The target was a SnoaL-like domain-containing protein.

Target sequence: MTTDSPAQTVQRLFPLLAEGNSAEAAALFADSVSFSIPHPPGIPWVPEVHSAEDMRTFFELLQTHVQAKEFDLRQVIAEGDDVVLIGRMVSQVKKTGRDIDTAFALHATVQDGLITRYHLYEDSYAVAQAYFGD

Starting binder sequence: SKAYTFVDAKFDGNTLTAKAKALSPDADPDDIIKKSISNPNGFRVELRAKGNRLSFAIYKDDEEKFLSAGPFELADGAVITITVAENGHSIRVD

This is the structural model for those sequences.
């Protein structure tokens, strides 16, 4: 009851993003961040990220380019400082109107109450088809 | 931007449905509109709208279990479907 678990800390991110508050969402991150989202070349919402300020840019780019349609969180696995969220999500690419329907895993690490790792694993073929497809 | 509230909110088993309803243009879109709904299985969902942006929290036996994914955007008449479980949840906005 005393402090948030790593899983609770990661999940505090979500309502801030839902409200469009990218600055407050970025404040949940440490100054130095390990970031990875494997993706096709030319996707405009996955910038180079090393810092909390870069996480703010990433969250703003997500809001600019994609619109969430469905989120199915199937499992939360936590051990020590690490959290893995496992599920499926559907997001519309605003430019094309096509959907990215993908399983995902999000690996986050929380140290001293701040997120230090944000590694998203998703179907990059689905991303490419939604963004670049005919 | 418009403000929204929730109507027709109900659980059927572990599935909550609700509908977004646009408020008059005089409503302040910076106000947070909340609606809580509980089922007999100890789940409670608190829906939150700030302008057209949806967030939510899921509780089990008064313990906060999940916070919203997002951002999900509301439109007048949009249907929100949330399924709750001990180790996960789903949300869809149609």
């Amino acid at each position: 009851m005393t402090t948030d678990s790593p899983a609770q800390t990661v999940q505090r991110l979500f309502p801030l993003l839902a409200e469009g508050n990218s600055a407050e969402a970025a404040a949940l991150f440490a100054d130095s961040v390990s970031f990875s989202i494997p993706h096709p070349p030319g996707i405009p919402w996955v910038p180079e990220v090393h810092s909390a300020e870069d996480m703010r840019t990433f969250f703003e780019l997500l809001q600019t380019h994609v619109q969430a349609k469905e989120f199915d969180l199937r499992q939360v696995i936590a051990e020590g400082d690490d959290v893995v969220l496992i599920g499926r999500m559907v997001s519309q690419v605003k430019k094309t109107g096509r959907d990215i329907d993908t399983a995902f895993a999000l690996h986050a690490t929380v140290q001293d109450g701040l997120i230090t790792r944000y590694h998203l694993y998703e179907d990059s073929y689905a991303v490419a088809q939604a963004y670049f497809g005919d | 931007s418009k403000a929204y509230t929730f109507v027709d909110a109900k659980f059927d088993g572990n599935t909550l449905t609700a509908k977004a309803k646009a408020l008059s243009p005089d409503a302040d879109p910076d106000d947070i509109i909340k609606k809580s709904i509980s089922n007999p299985n100890g789940f409670r969902v608190e829906l939150r709208a700030k302008g057209n942006r949806l967030s939510f929290a899921i509780y089990k036996d008064d313990e906060e279990k999940f916070l919203s994914a997002g951002p999900f955007e509301l439109a007048d008449g949009a249907v929100i479907t949330i399924t709750v479980a001990e180790n996960g949840h789903s949300i869809r906005v149609d």

All structures and outcomes described here were computed, and they remain plausible predictions that no measurement has verified.

## Round 1: Two tryptophans

In the binder variant carrying Phe72→Trp and Arg92→Trp, predicted recognition of the target was far poorer. Phe72 had rested against the target strand from Ala68 to Phe71, and Arg92 against target Glu70. The variant could not be placed reliably, perhaps because the bulky indole rings crowded this strand. The starting design remained the template, the best design so far and the basis for the next round.

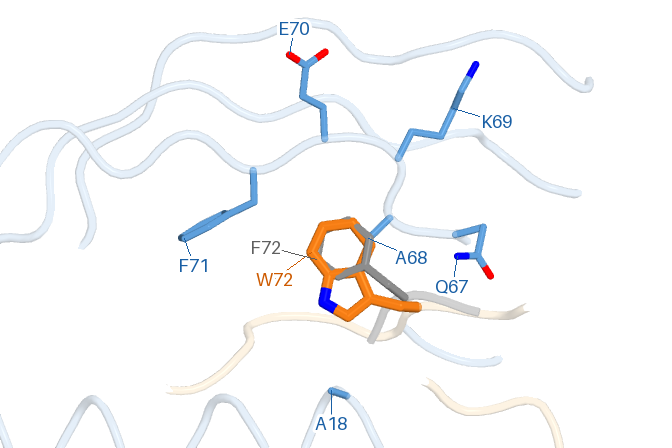
Phe72→Trp beside target Ala18 and Gln67 to Phe71, with the old side chain gray, the new one orange and target residues blue. Only one of the repeated predictions is pictured each time, with dashes for its possible hydrogen bonds; the discussion ignores those that don't recur across predictions.

## Round 2: Position 91

The Ile91→Leu variant was predicted to lose affinity and was set aside. Both residues formed a backbone hydrogen bond with target Phe71, but only isoleucine also packed against it. Moving the side-chain branch one carbon outward probably loosened the fit, despite a new contact between binder Ala69 and target Phe14.

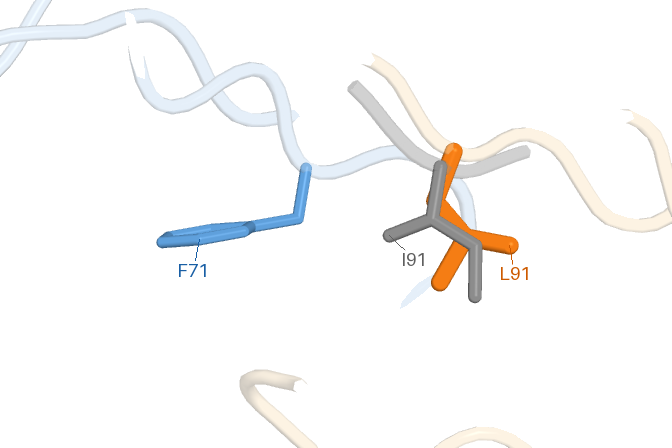
Ile91→Leu beside target Phe71.

## Round 3: Positions 32 and 54

Once Ile32→His and Leu54→Arg were in the sequence, expected affinity was much lower, and the template was kept. Ile32 had made no lasting target contact, and Leu54 had only grazed target Ala18, yet no credible binding arrangement remained. Putting polar groups in place of these hydrophobic side chains may have disturbed the binder's own fold.

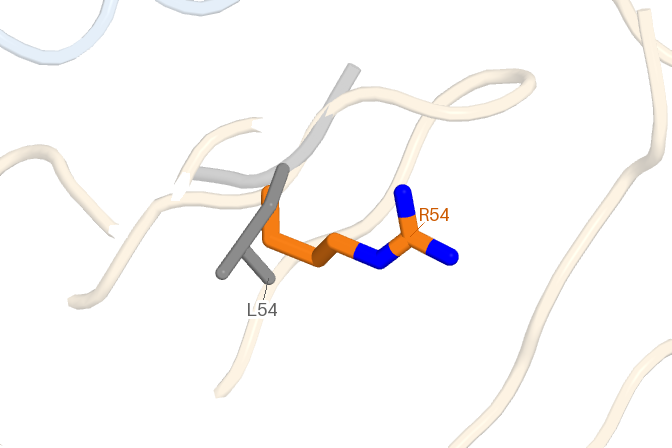
Leu54→Arg, with no target residue near enough to be drawn.

## Round 4: Positions 65 and 92

Compared with the template, the variant with Lys65→Asn and Arg92→Lys was predicted to bind better. Asn65 gave up a marginal contact with target Gln11, while Lys92, like arginine, held a positive side chain against target Glu70. Binder Phe66 and Leu67 traded partners, moving to target Pro15 and Leu73 respectively, and binder Arg53 left target Glu19. These shifts did not clearly explain the gain. Both replacements entered the template.

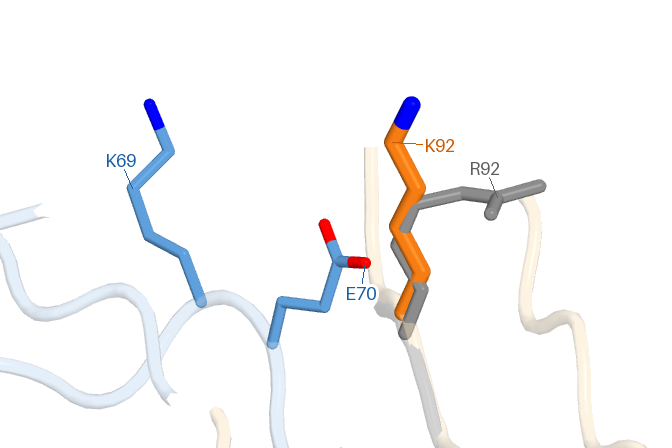
Arg92→Lys beside target Lys69 and Glu70.

## Round 5: Position 91

For Ile91→Val, the computed binding outlook was about neutral. Valine preserved both the backbone hydrogen bond and the packing with target Phe71. Like isoleucine, and unlike leucine, it branches at the β-carbon and strongly favors strands, so shape seemed to matter more here than one extra carbon. The template retained Ile91.

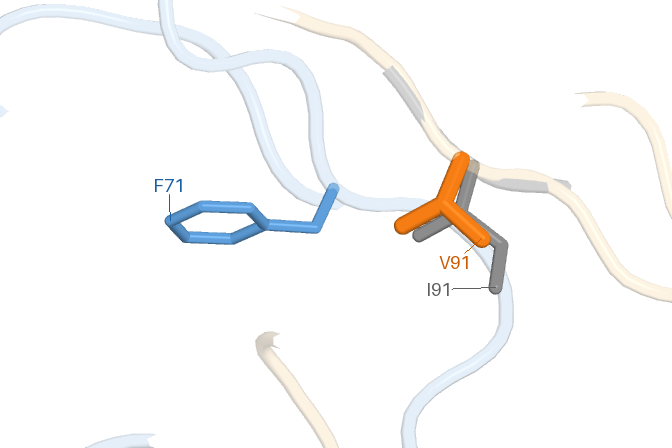
Ile91→Val next to target Phe71.

## Round 6: Position 71

With Pro71→Leu, the modelled interaction with the target benefited greatly. The loop proline had touched target Ala18 and hydrogen-bonded through its backbone to target Gln67. Leucine instead reached target Leu17, Leu62 and Gln63 and formed a backbone-to-backbone hydrogen bond with target Ala68. Elsewhere, binder Glu64 gained a salt bridge to target Arg12, and binder Arg53 settled against target Ala18 and Glu19.

Leucine offered a longer hydrophobic reach and the backbone NH that proline lacks, and both plausibly contributed. This variant became the template.

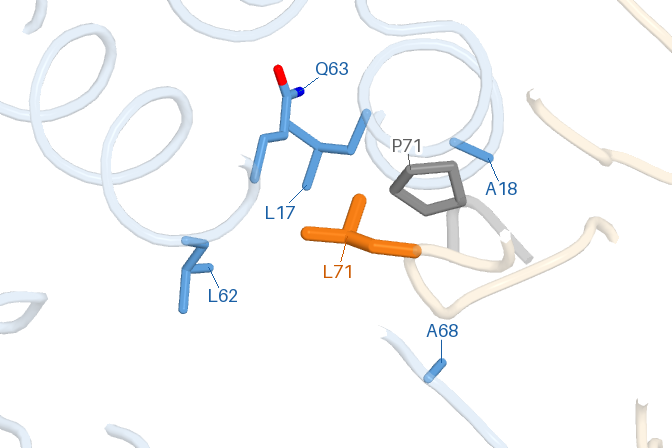
Pro71→Leu among target Leu17, Ala18, Leu62, Gln63 and Ala68.

## Round 7: Positions 66, 71 and 92

In the variant combining Phe66→Leu, Leu71→Ile and Lys92→Leu, predicted recognition was much poorer. Leu66 only brushed target Leu73, against which the template's phenyl ring had rested. Ile71 kept the backbone bond to target Ala68 but lost target Leu62, and Leu92 met target Glu70 without a complementary charge. The salt bridge to target Arg12 also disappeared. Any of these losses could have mattered, and none of the replacements was kept.

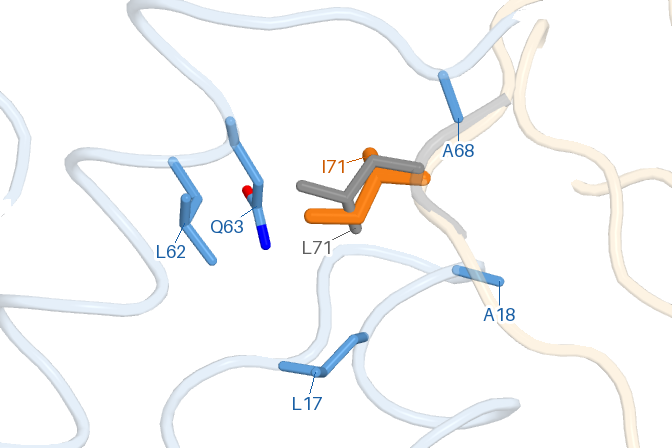
Leu71→Ile among target Leu17, Ala18, Leu62, Gln63 and Ala68.

## Round 8: Positions 72 and 91

The variant with Phe72→Leu and Ile91→Phe was expected to lose a great deal of affinity and was dropped. Both original residues had leaned on target Phe71, and without them no dependable complex emerged. An aromatic and an aliphatic side chain apparently could not trade places here, although the two effects were not separable.

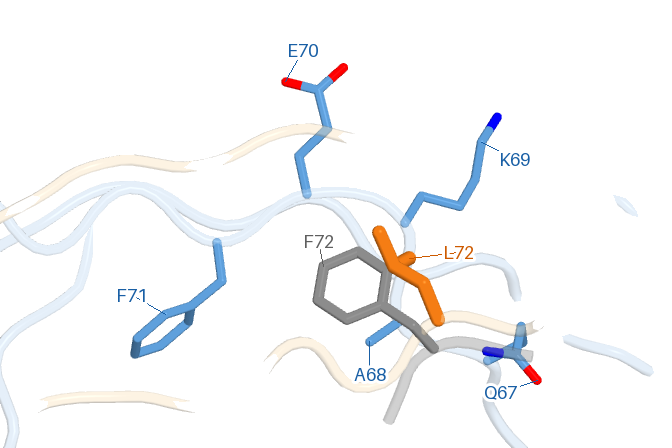
Phe72→Leu along target residues Gln67 to Phe71.

## Round 9: Position 67

Once Leu67→Ile was introduced, computed affinity was lower. Leu67 had lain against Gln11, Arg12 and Pro15 of a target helix, with its backbone hydrogen-bonded to Gln11. Isoleucine retained only the Pro15 contact, and binder Glu64 lost its salt bridge. Branching close to the backbone may have hindered the approach to the helix. Leucine stayed in the template.

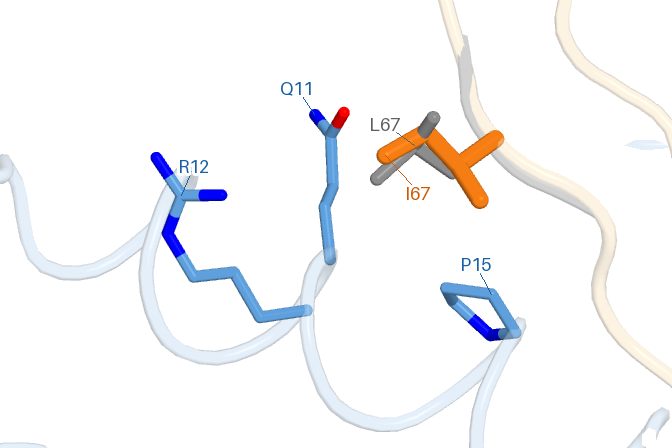
Leu67→Ile beside target Gln11, Arg12 and Pro15.

## Round 10: Positions 4, 65 and 68

Relative to the template, the variant with Tyr4→Met, Asn65→Leu and Ser68→Ala was predicted to bind better. Position 4 had no persistent target contact before or after, and position 65 only skimmed target Gln11. Ala68 of the binder stayed lightly in touch with target Phe14 and Pro15, a nonpolar patch that might suit the loss of a hydroxyl. The contacts gave no firm explanation, however, and all three replacements were carried forward together.

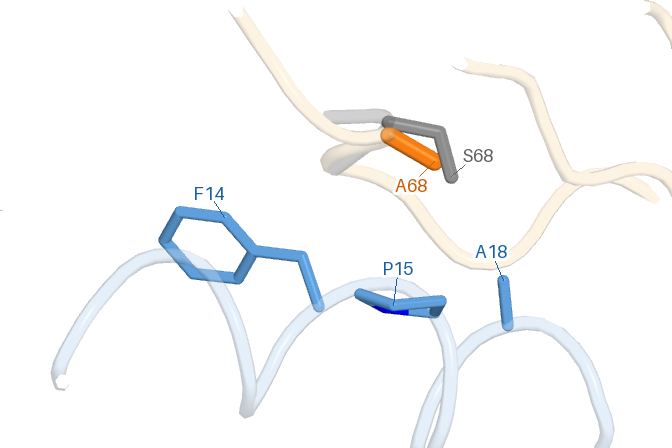
Ser68→Ala near target Phe14, Pro15 and Ala18.

## Round 11: Positions 50, 87 and 92

For Lys50→Asn, Asn87→Gln and Lys92→Asn together, the predicted binding outlook was negative, and the template stood. Asn50 gained packing and a hydrogen bond to the backbone of target Glu19, while Gln87 remained peripheral. The short Asn92 scarcely reached target Glu70. Removing two positive charges near target glutamates may have cost more than the new bond supplied.

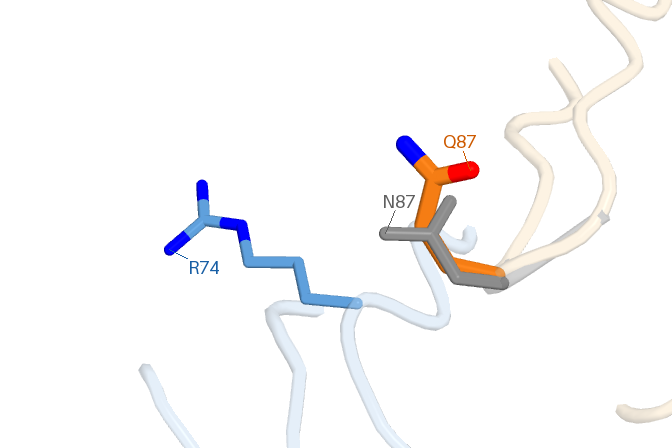
Asn87→Gln near target Arg74.

## Round 12: Positions 69 and 90

With Ala69→Lys and Ser90→Tyr, the modelled interaction suffered severely. Binder Ala69 had nestled against target Phe14 and Phe71, and binder Ser90 against target Asp72. The variant had no well-defined position on the target and was discarded. A long, charged side chain would probably fit poorly against two aromatic rings, though the bulk of tyrosine could also have been responsible.

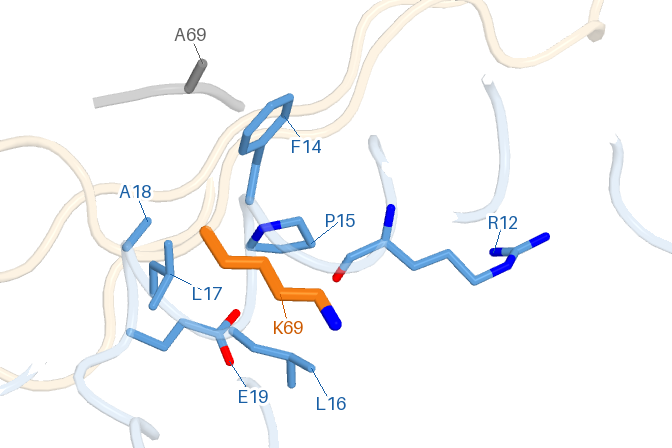
Ala69→Lys, with the variant superimposed on the template's pose, near target Arg12 and Phe14 to Glu19.

## Round 13: Position 71

In the Leu71→Met variant, predicted recognition was essentially intact. Methionine reproduced the contacts with target Leu17, Leu62 and Gln63 and the backbone bond to target Ala68. The site thus appeared to accept either hydrophobic side chain that reached Leu62. With no clear gain, the template kept leucine.

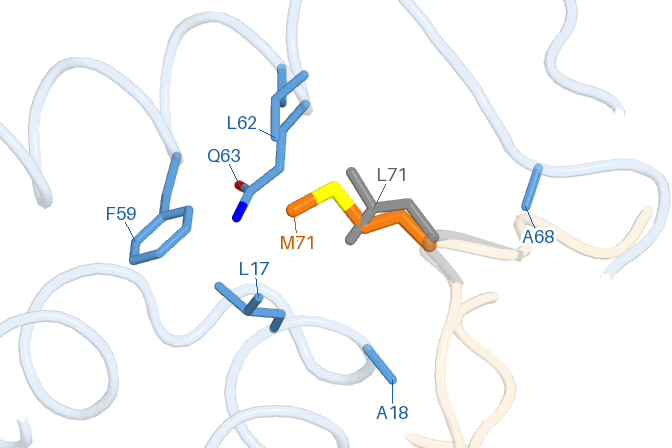
Leu71→Met among target Leu17, Ala18, Phe59, Leu62, Gln63 and Ala68.

## Round 14: Position 92

The Lys92→Arg variant was expected to keep roughly the affinity of the template, which retained lysine. Either cation lay against target Glu70, and an added hydrogen bond from binder Lys50 to target Asn21 brought no evident benefit. This reversal hinted that the gain in round 4 had owed more to position 65, although the surrounding sequence had since changed.

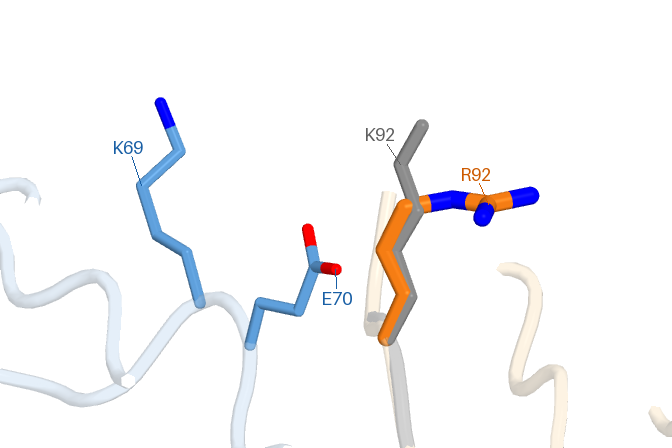
Lys92→Arg beside target Lys69 and Glu70.

## Round 15: Positions 53 and 72

Once Arg53→Tyr and Phe72→Trp were in place, predicted affinity was far lower, and neither was adopted. Trp72 still covered target Ala68 to Phe71. Tyr53 kept target Ala18 and hydrogen-bonded to target Gln63, but lost arginine's contacts with target Glu19 and Gly20. Binder Ser55 lost its hydrogen bond to Glu19, and binder Glu64 its salt bridge. The weakened polar network was a plausible cause, but tryptophan, also present in round 1, could not be cleared.

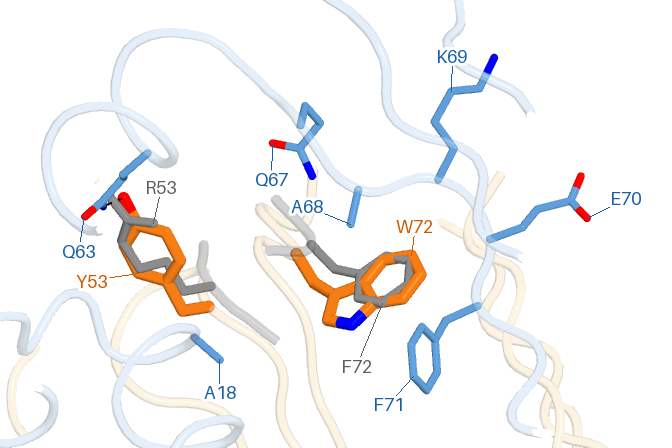
Phe72→Trp and Arg53→Tyr with target Ala18, Gln63 and Gln67 to Phe71.

## Round 16: Position 67

Compared with the template, the Leu67→Glu variant was predicted to bind about equally well. Glutamate held on to target Gln11 and Pro15, including the backbone hydrogen bond to Gln11. Packing on target Arg12 was lost, as were the polar links made by binder Ser55 and Glu64. Since Ile67 had also broken the Glu64 salt bridge, its poorer result more likely reflected the loss of Gln11. The template was unchanged.

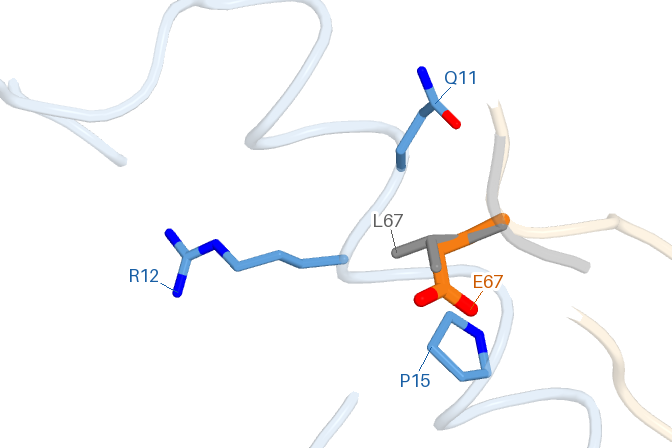
Leu67→Glu beside target Gln11, Arg12 and Pro15.

## Round 17: Position 48

For Arg48→Tyr, the computed binding outlook was strongly negative. Arginine had made only glancing contact with target Pro15 and Glu19, yet the variant could not be positioned with confidence. Such light contacts did not explain the loss, which may have involved longer-range attraction to Glu19 or the binder's own structure. Arg48 was retained.

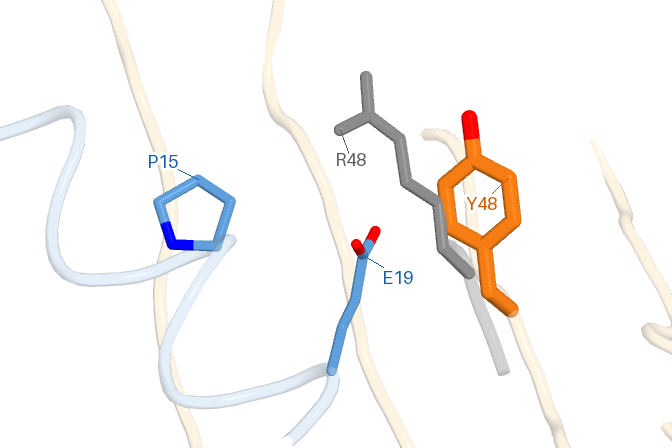
Arg48→Tyr near target Pro15 and Glu19.

## The final design and the target's preferences

The best design was the template from round 10, which differed from the start by Tyr4→Met, Lys65→Leu, Ser68→Ala, Pro71→Leu and Arg92→Lys. It was predicted to bind far better than the starting design, with a confidently modelled interface.

Final binder sequence: SKAMTFVDAKFDGNTLTAKAKALSPDADPDDIIKKSISNPNGFRVELRAKGNRLSFAIYKDDEELFLAAGLFELADGAVITITVAENGHSIKVD

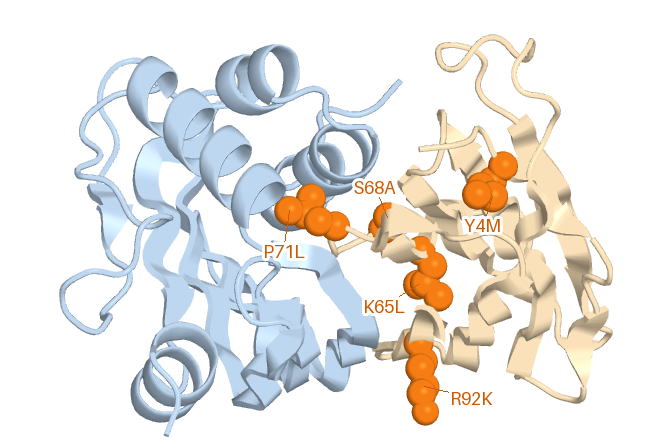
The final complex, with the target pale blue, the binder pale orange and side chains that differ from the start as orange spheres.

The predictions favored a binder whose His89, Ile91 and Val93 paired through their backbones with target Leu73, Phe71 and Lys69. Along this strand they preferred β-branched isoleucine or valine at binder position 91, and lysine or arginine at 92, facing target Glu70. The clearest preference was for leucine or methionine at binder position 71, reaching target Leu17 and Leu62. Against the target helix, position 67 accepted leucine or glutamate, both of which preserved the hydrogen bond to Gln11.

The predictions disfavored proline at binder position 71, leucine at 91, isoleucine at 67 and tyrosine at 48. Less directly, combined replacements argued for keeping the binder's Phe66, Phe72 and Arg53, small side chains at 69 and 90, and hydrophobic ones at 32 and 54, even though those last two hardly met the target.